The target is an NAD(P)-dependent oxidoreductase from Alphaproteobacteria, and the binder is a nanobody.

Target sequence: MLNIDGGRINDPIAIDPGELAEACAKRGQLVVQFGRPDAYTPAKLSLLNEACRLAPDSLQVRFYGHYQGAFDATMLRHLPEVRDLGVDCLTKILQEEEVGKLPHLKRLIFGVFEFDQPDFLQTIELHKLGSGPIDVRGAI

Starting nanobody sequence: EVQLVESGGGLVQAGESLRLSCAASGSIYKIESMGWYRQPPGKQREGVAAITPDGETFYAESVKGRFAISKANAKNTVYLQMNSLRPEDTAVYYCKVLTDHGSYWGQGTQVTVSS

Predicted structure:
Amino acid sequence: MLNIDGGRINDPIAIDPGELAEACAKRGQLVVQFGRPDAYTPAKLSLLNEACRLAPDSLQVRFYGHYQGAFDATMLRHLPEVRDLGVDCLTKILQEEEVGKLPHLKRLIFGVFEFDQPDFLQTIELHKLGSGPIDVRGAI
Amino acid sequence: EVQLVESGGGLVQAGESLRLSCAASGSIYKIESMGWYRQPPGKQREGVAAITPDGETFYAESVKGRFAISKANAKNTVYLQMNSLRPEDTAVYYCKVLTDHGSYWGQGTQVTVSS
């Protein structure tokens, strides 16, 4: 059973892609979000990726918090189907160029305080293939 | 829904101080972290300072030693003490509040530092 609060699923212990996609269809939109790096693994993200494929217009994946370190964007390699992504970590991102490699990304909320490539937001559109417009908010 | 009310901006001379405040009200979501961003004239918005739930602070290099971020958890309020202001600190300052239900931005307050 999904634990949904305000249209959001926080740090889910397990992901069933079919169950999640069905919930997205019933509710119109859901957000699956992670506040810590130990709340997810490559395997869990791969299951979430399948849900993104099944519910392409109604599922956001959000990473926030990560206060004792940085968000490692190489984890996005396990989410090639994501279309709506939030990187809303006030501290730091590592390997932020991985965001620009997402082939289906349509919407991006990017709220990171520090990142290694200061021109990142300017260059992200140049590396997007097959992506629609990107909605960037809270850019550094 | 969270509403943010910013205050404390204004026109000052170089070397003077200002204190910005931002009070979060409305929906009772868990407020996690808070921060200040600024947009100088003709430039992109940039991070200034952030404070985590545990009270750790982060600063842009250009403001370290001059600016101090703090919070009053009981009031859901974040402050930015800005000392030794310089003309390059001139910008619209925005507070940002991160919650477990998304992030919220204030409408901004103007800070103008004349030489």

Every structure and every binding outcome described here is computed, not observed in an experiment. Residues are numbered sequentially along each chain as shown.

The first variant carries E32D in CDR1, T52D in CDR2 and L98I in CDR3. Its computed binding is about level with the start, so the start remains the running best. D32 keeps the hydrogen bond to the target's Y67 but packs on Y67 instead of Y64. D52 still packs on Y67, as T52 did, and I98 keeps only the D88 part of L98's packing on D88 and L90. These are modest changes in shape, which may be why little moves.

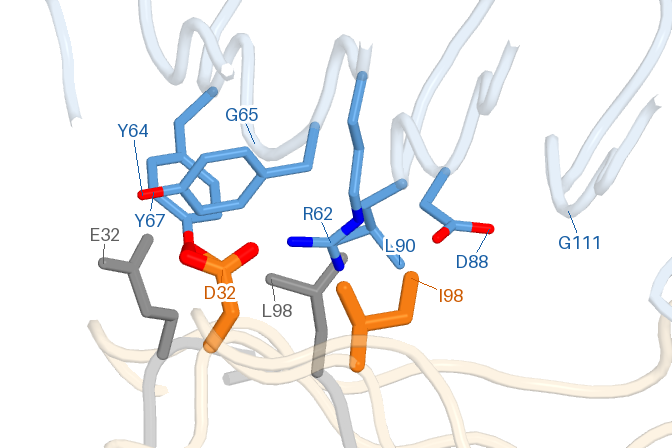
Close-up of E32D and L98I, with old side chains gray, new ones orange and the target's residues blue, including Y64, Y67, D88 and L90. Each close-up shows one of several predicted models, with close polar atoms joined by dashes; only those that persist from model to model count as bonds in the text.

The next variant combines Y29R in CDR1 with D100F and H101E in CDR3. It comes out far ahead in the prediction, and all three substitutions join the running best. Y29 has no steady contact with the target, whereas R29 forms a salt bridge with the target's D5. D100 offers only a backbone hydrogen bond to Q33; F100 keeps that, adds one to R62, and packs on D5, R8 and N10. E101 holds onto R8 much as H101 did. The likely gain is a new charge pair plus a broad aromatic surface, though the three changes are not separated.

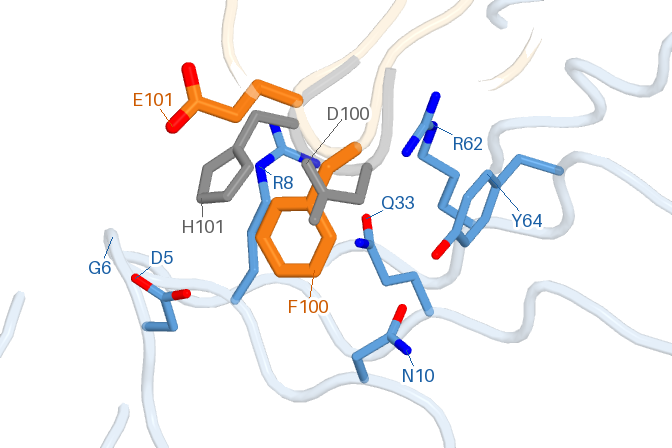
Close-up of D100F and H101E, with the target's D5, R8, N10, Q33 and R62 among the residues drawn.

From that design, a variant takes R29Y and E32D in CDR1 and L98I in CDR3. Computed binding goes down by a large margin, and the running best stands. Y29 replaces the salt bridge to D5 with a hydrogen bond, while the binder's neighbouring K30 picks up a salt bridge to D5. D32 keeps a hydrogen bond to Y67 but loses E32's backbone one, and I98 makes only faint contact where L98 packed on D88. Losing the positive charge at 29 may contribute, but the loss belongs to the trio.

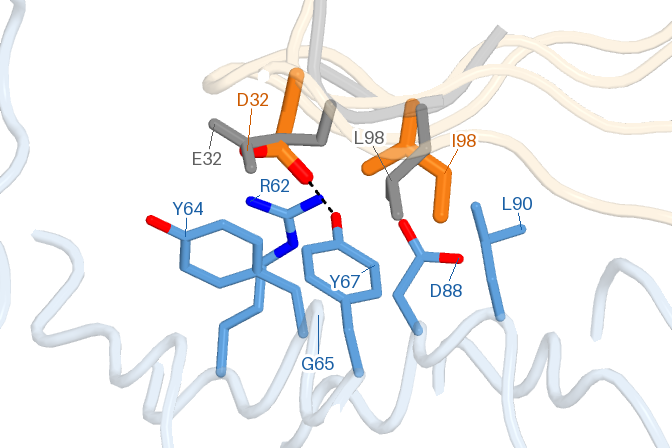
Close-up of E32D and L98I, with the target's Y64, Y67, D88 and L90 among the residues drawn.

E32D now appears with A50V in CDR2. This variant comes out behind in the prediction, so neither substitution is kept. D32 still bonds to and packs on Y67, but the packing on Y64 goes. V50 packs on the target's F113, which A50 only grazes. The extra contact at 50 evidently does not compensate, and the shorter acid at 32 may reach less well.

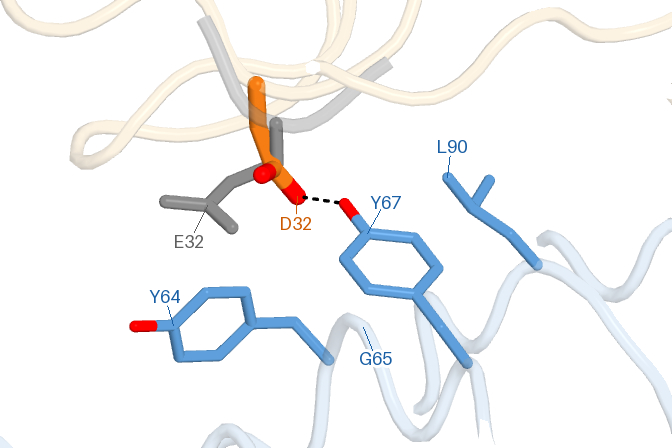
Close-up of E32D, with the target's Y64, G65, Y67 and L90 drawn.

Another variant changes Y59V in CDR2 with L98K and G102F in CDR3. In the prediction it falls far behind, leaving the running best unchanged. Y59 and G102 make only light contact, with F113 and with R62 and D88 respectively, while L98 packs on D88. The model finds no reliable placement for the variant, so its new contacts cannot be read. A bulky ring where glycine had no side chain is one plausible problem.

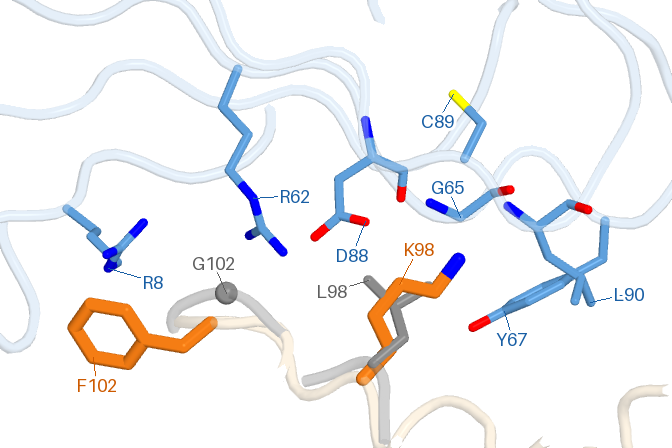
Close-up of L98K and G102F, the variant laid onto the earlier design's pose, with the target's R62, Y67, D88 and L90 among the residues drawn.

K96R and G102P, both in CDR3, come next. Computed binding drops a long way, and K96 and G102 stay. K96 makes a salt bridge with the target's D88, and its side chain also hydrogen-bonds to the backbone of G111. Arginine keeps the positive charge, so charge alone does not account for the result; with no dependable pose, the contacts leave it unexplained.

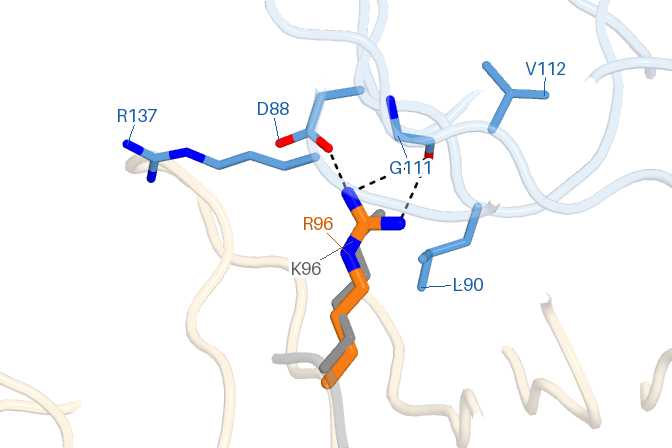
Close-up of K96R, with the target's D88, L90, G111, V112 and R137 drawn.

Three CDR3 substitutions follow together: L98Q, F100N and G102I. The variant is predicted to be much weaker, and the running best holds. L98 had packed on D88, and F100 on D5, R8 and N10. The binding mode is again uncertain, so what replaces those contacts is unknown. Swapping an aromatic ring for a small polar group at 100 would plausibly cost packing.

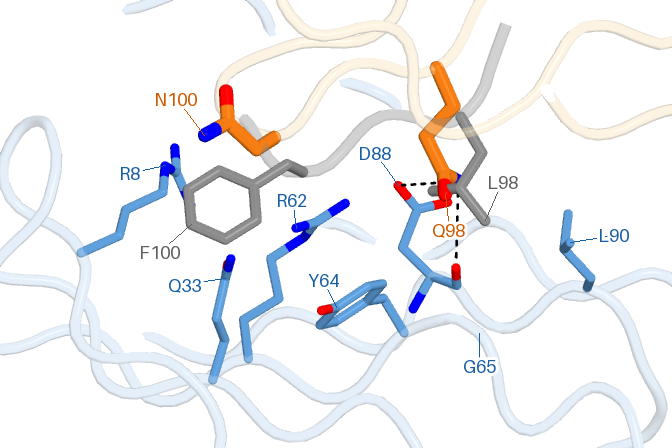
Close-up of L98Q and F100N, with the target's R8, Q33, R62, D88 and L90 among the residues drawn.

L98Y and G102E make up the next CDR3 variant. It too comes out far behind in the prediction, and L98 and G102 are retained. Both sit near D88, and no trustworthy arrangement emerges for their replacements. At 102, glycine gives way to a larger side chain that is also negative, like D88, which may be unfavourable; the effect of L98Y is not isolated.

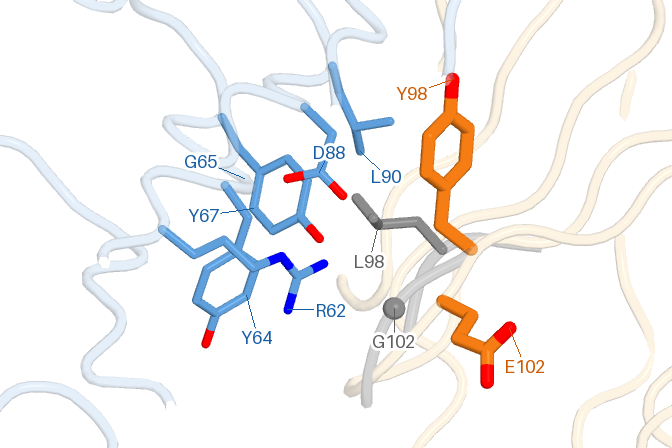
Close-up of L98Y and G102E, with the target's R62, Y67, D88 and L90 among the residues drawn.

Now A50Y and F58K in CDR2 are joined by E101D in CDR3. Computed binding goes up, and this variant becomes the running best with all three substitutions. Y50 packs on L90, T91 and F113, where A50 had little contact. K58 gives up F58's packing on L90 without a steady replacement. D101 keeps the backbone hydrogen bond to R8 and adds a salt bridge to it. Opposite charges at 101 and R8 offer a reasonable partial explanation, but the gain is shared.

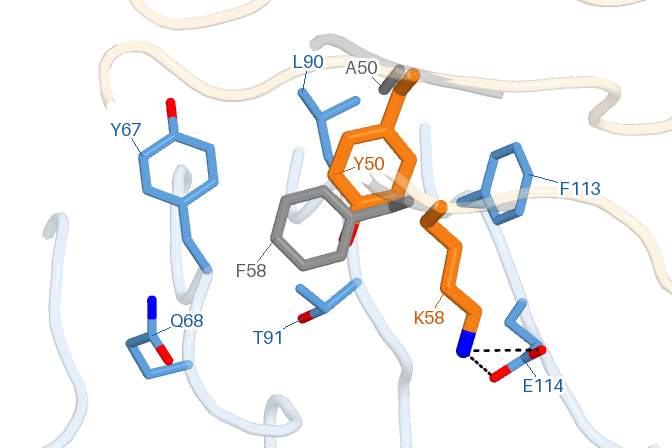
Close-up of A50Y and F58K, with the target's Y67, L90, T91 and F113 among the residues drawn.

On this new background, a variant brings E32D and S33R in CDR1 and G102A in CDR3. It ends up far behind in the prediction, so the running best is unchanged. E32 packs on Y64 and bonds to Y67, S33 packs on Y67, and G102 lies lightly against R8, R62 and D88. The modelled pose is no longer dependable. Arginine is much larger than serine and may not fit at 33, but its share of the loss is unknown.

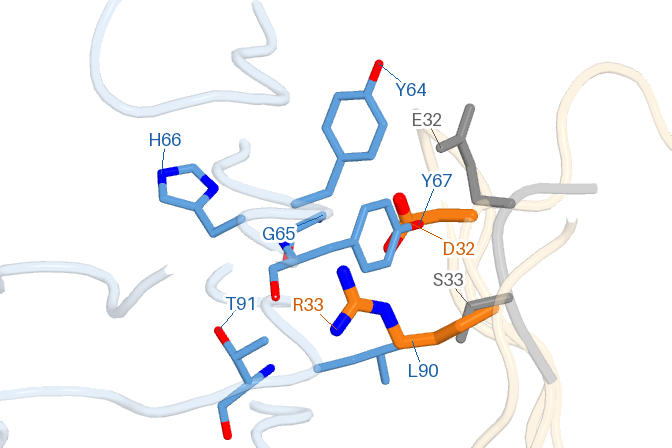
Close-up of E32D and S33R, the variant laid onto the earlier design's pose, with the target's Y64, Y67, L90 and T91 among the residues drawn.

Y50F in CDR2 is tested with L98N and T99Y in CDR3. Computed binding goes down sharply, and none of the three is adopted. Y50 packs on L90, T91 and F113, L98 on Y67, D88 and L90, and T99 offers a backbone hydrogen bond to R62. No firm pose shows what becomes of these. Phenylalanine keeps the ring at 50, so the larger changes at 98 and 99 are more natural suspects, though unproven.

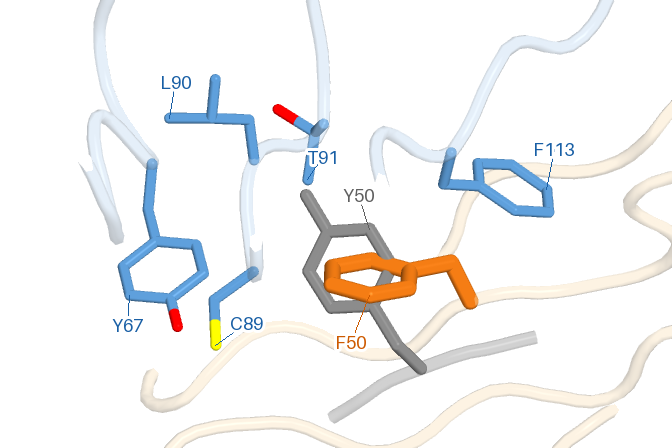
Close-up of Y50F, with the target's Y67, C89, L90, T91 and F113 drawn.

The next variant spans three loops: R29Y in CDR1, P53S in CDR2 and D101Y in CDR3. It comes out behind in the prediction, and the running best keeps its residues. Y29 loses the salt bridge to D5, and S53 loses P53's packing on Y67. Y101 gains a hydrogen bond to D5 and packs on it, keeping its backbone bond to R8 but not the salt bridge. Two lost charge pairs fit the decline.

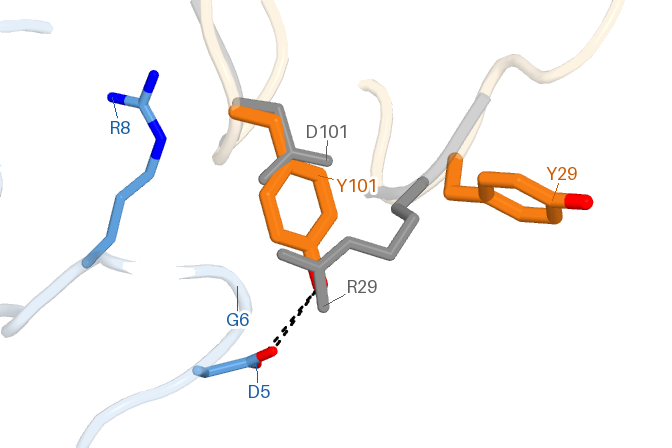
Close-up of R29Y and D101Y, with the target's D5, G6 and R8 drawn.

E32D returns alongside F100D and D101Y in CDR3. This variant is predicted to bind far less well, so the running best stays. F100 had packed on D5, R8 and N10 while its backbone bonded to Q33 and R62; D101 had paired with R8. The model cannot place the new version with confidence. F100D removes the aromatic surface and puts a negative charge near D5, a plausible part of the loss.

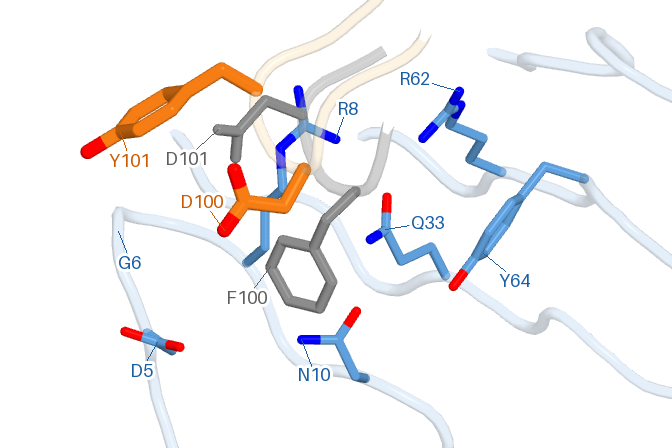
Close-up of F100D and D101Y, with the target's D5, R8, N10, Q33 and R62 among the residues drawn.

Y50L and Y59R are paired in CDR2. The variant comes out behind in the prediction, and both tyrosines remain. L50 still packs on L90 and F113 but loses T91, and R59 has no steady contact where Y59 had a slight one with F113. Elsewhere, K30's salt bridge to D5 disappears. That lost charge pair may matter, although the contacts do not show which substitution is responsible.

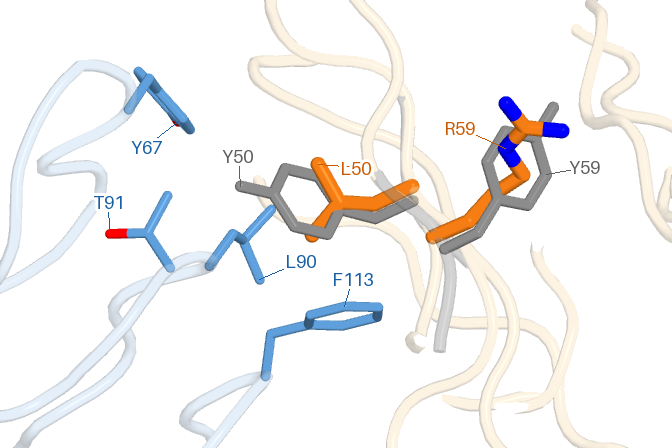
Close-up of Y50L and Y59R, with the target's Y67, L90, T91 and F113 drawn.

K30A in CDR1 is now combined with K96R and F100V in CDR3. Computed binding falls far below the running best, which is kept. K30 pairs with D5, K96 with D88, and F100 packs on D5, R8 and N10. No reliable pose replaces them. Alanine cannot supply K30's charge, and valine offers less surface than phenylalanine, so either could contribute.

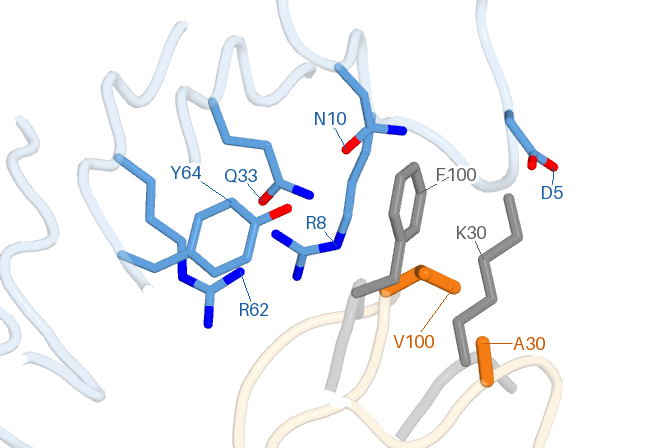
Close-up of K30A and F100V, with the target's D5, R8, N10, Q33 and R62 among the residues drawn.

Y50A in CDR2 comes with T99S in CDR3. This variant comes out ahead in the prediction and becomes the running best, carrying both substitutions. A50 packs only on L90, giving up T91 and F113, while S99 keeps the backbone hydrogen bond to R62. In the framework, Y37, G42 and Q44 gain hydrogen bonds to G111, Q122 and Q117. Smaller side chains may allow a closer fit there, but the contacts do not prove it.

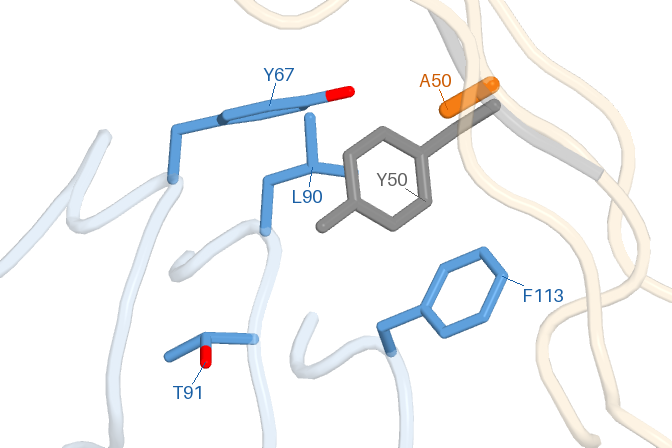
Close-up of Y50A, with the target's Y67, L90, T91 and F113 drawn.

That last variant is the overall best, predicted to be far ahead of the start. It differs from the start by Y29R, F58K, T99S, D100F and H101D; position 50 is back to its original alanine.

Best nanobody sequence: EVQLVESGGGLVQAGESLRLSCAASGSIRKIESMGWYRQPPGKQREGVAAITPDGETKYAESVKGRFAISKANAKNTVYLQMNSLRPEDTAVYYCKVLSFDGSYWGQGTQVTVSS

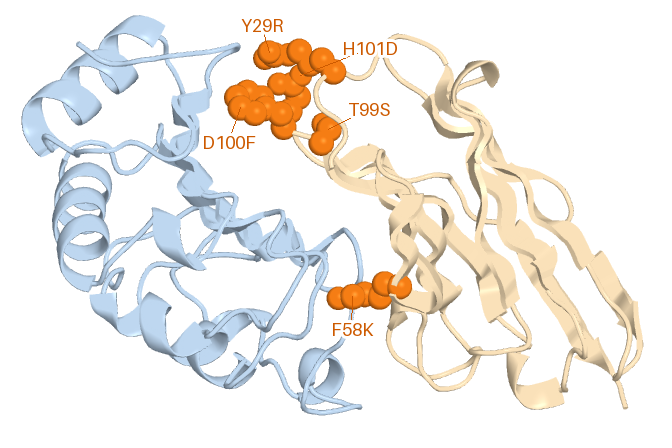
The whole final complex, with the target pale blue, the binder pale orange and the side chains that differ from the start shown as orange spheres.

What the predictions favor for this target begins with charge. Its D5 suits positive side chains at 29 and 30, and its D88 suits lysine at 96. Arginine at 96 falls far behind twice, always in company, so a matching charge is not enough by itself. Near R8, an acid at 101 is the better choice: tyrosine there loses ground both times, again alongside other changes. The final model keeps D101's backbone bond to R8 but not the salt bridge.

Position 100 calls for a large aromatic side chain, since phenylalanine covers D5, R8 and N10, and variants with asparagine, aspartate or valine all drop far behind. Leucine at 98 is best left alone; isoleucine is level once and far behind once, and the polar or larger replacements tried all accompany large losses. Glycine at 102 looks similarly intolerant, even of alanine, though it is never changed alone. Glutamate at 32 is also the safer choice, as aspartate never comes out ahead.

More contact is not always better. Position 50 does well with a small alanine in the final design, despite the wider packing of tyrosine, and P53's packing on Y67 is absent from the best model. Serine at 99 and lysine at 58 each arrive within a winning combination, so their own contributions remain open. The safest course is to preserve the charge pairs and F100, avoid bulk at 102, and test the uncertain positions one at a time.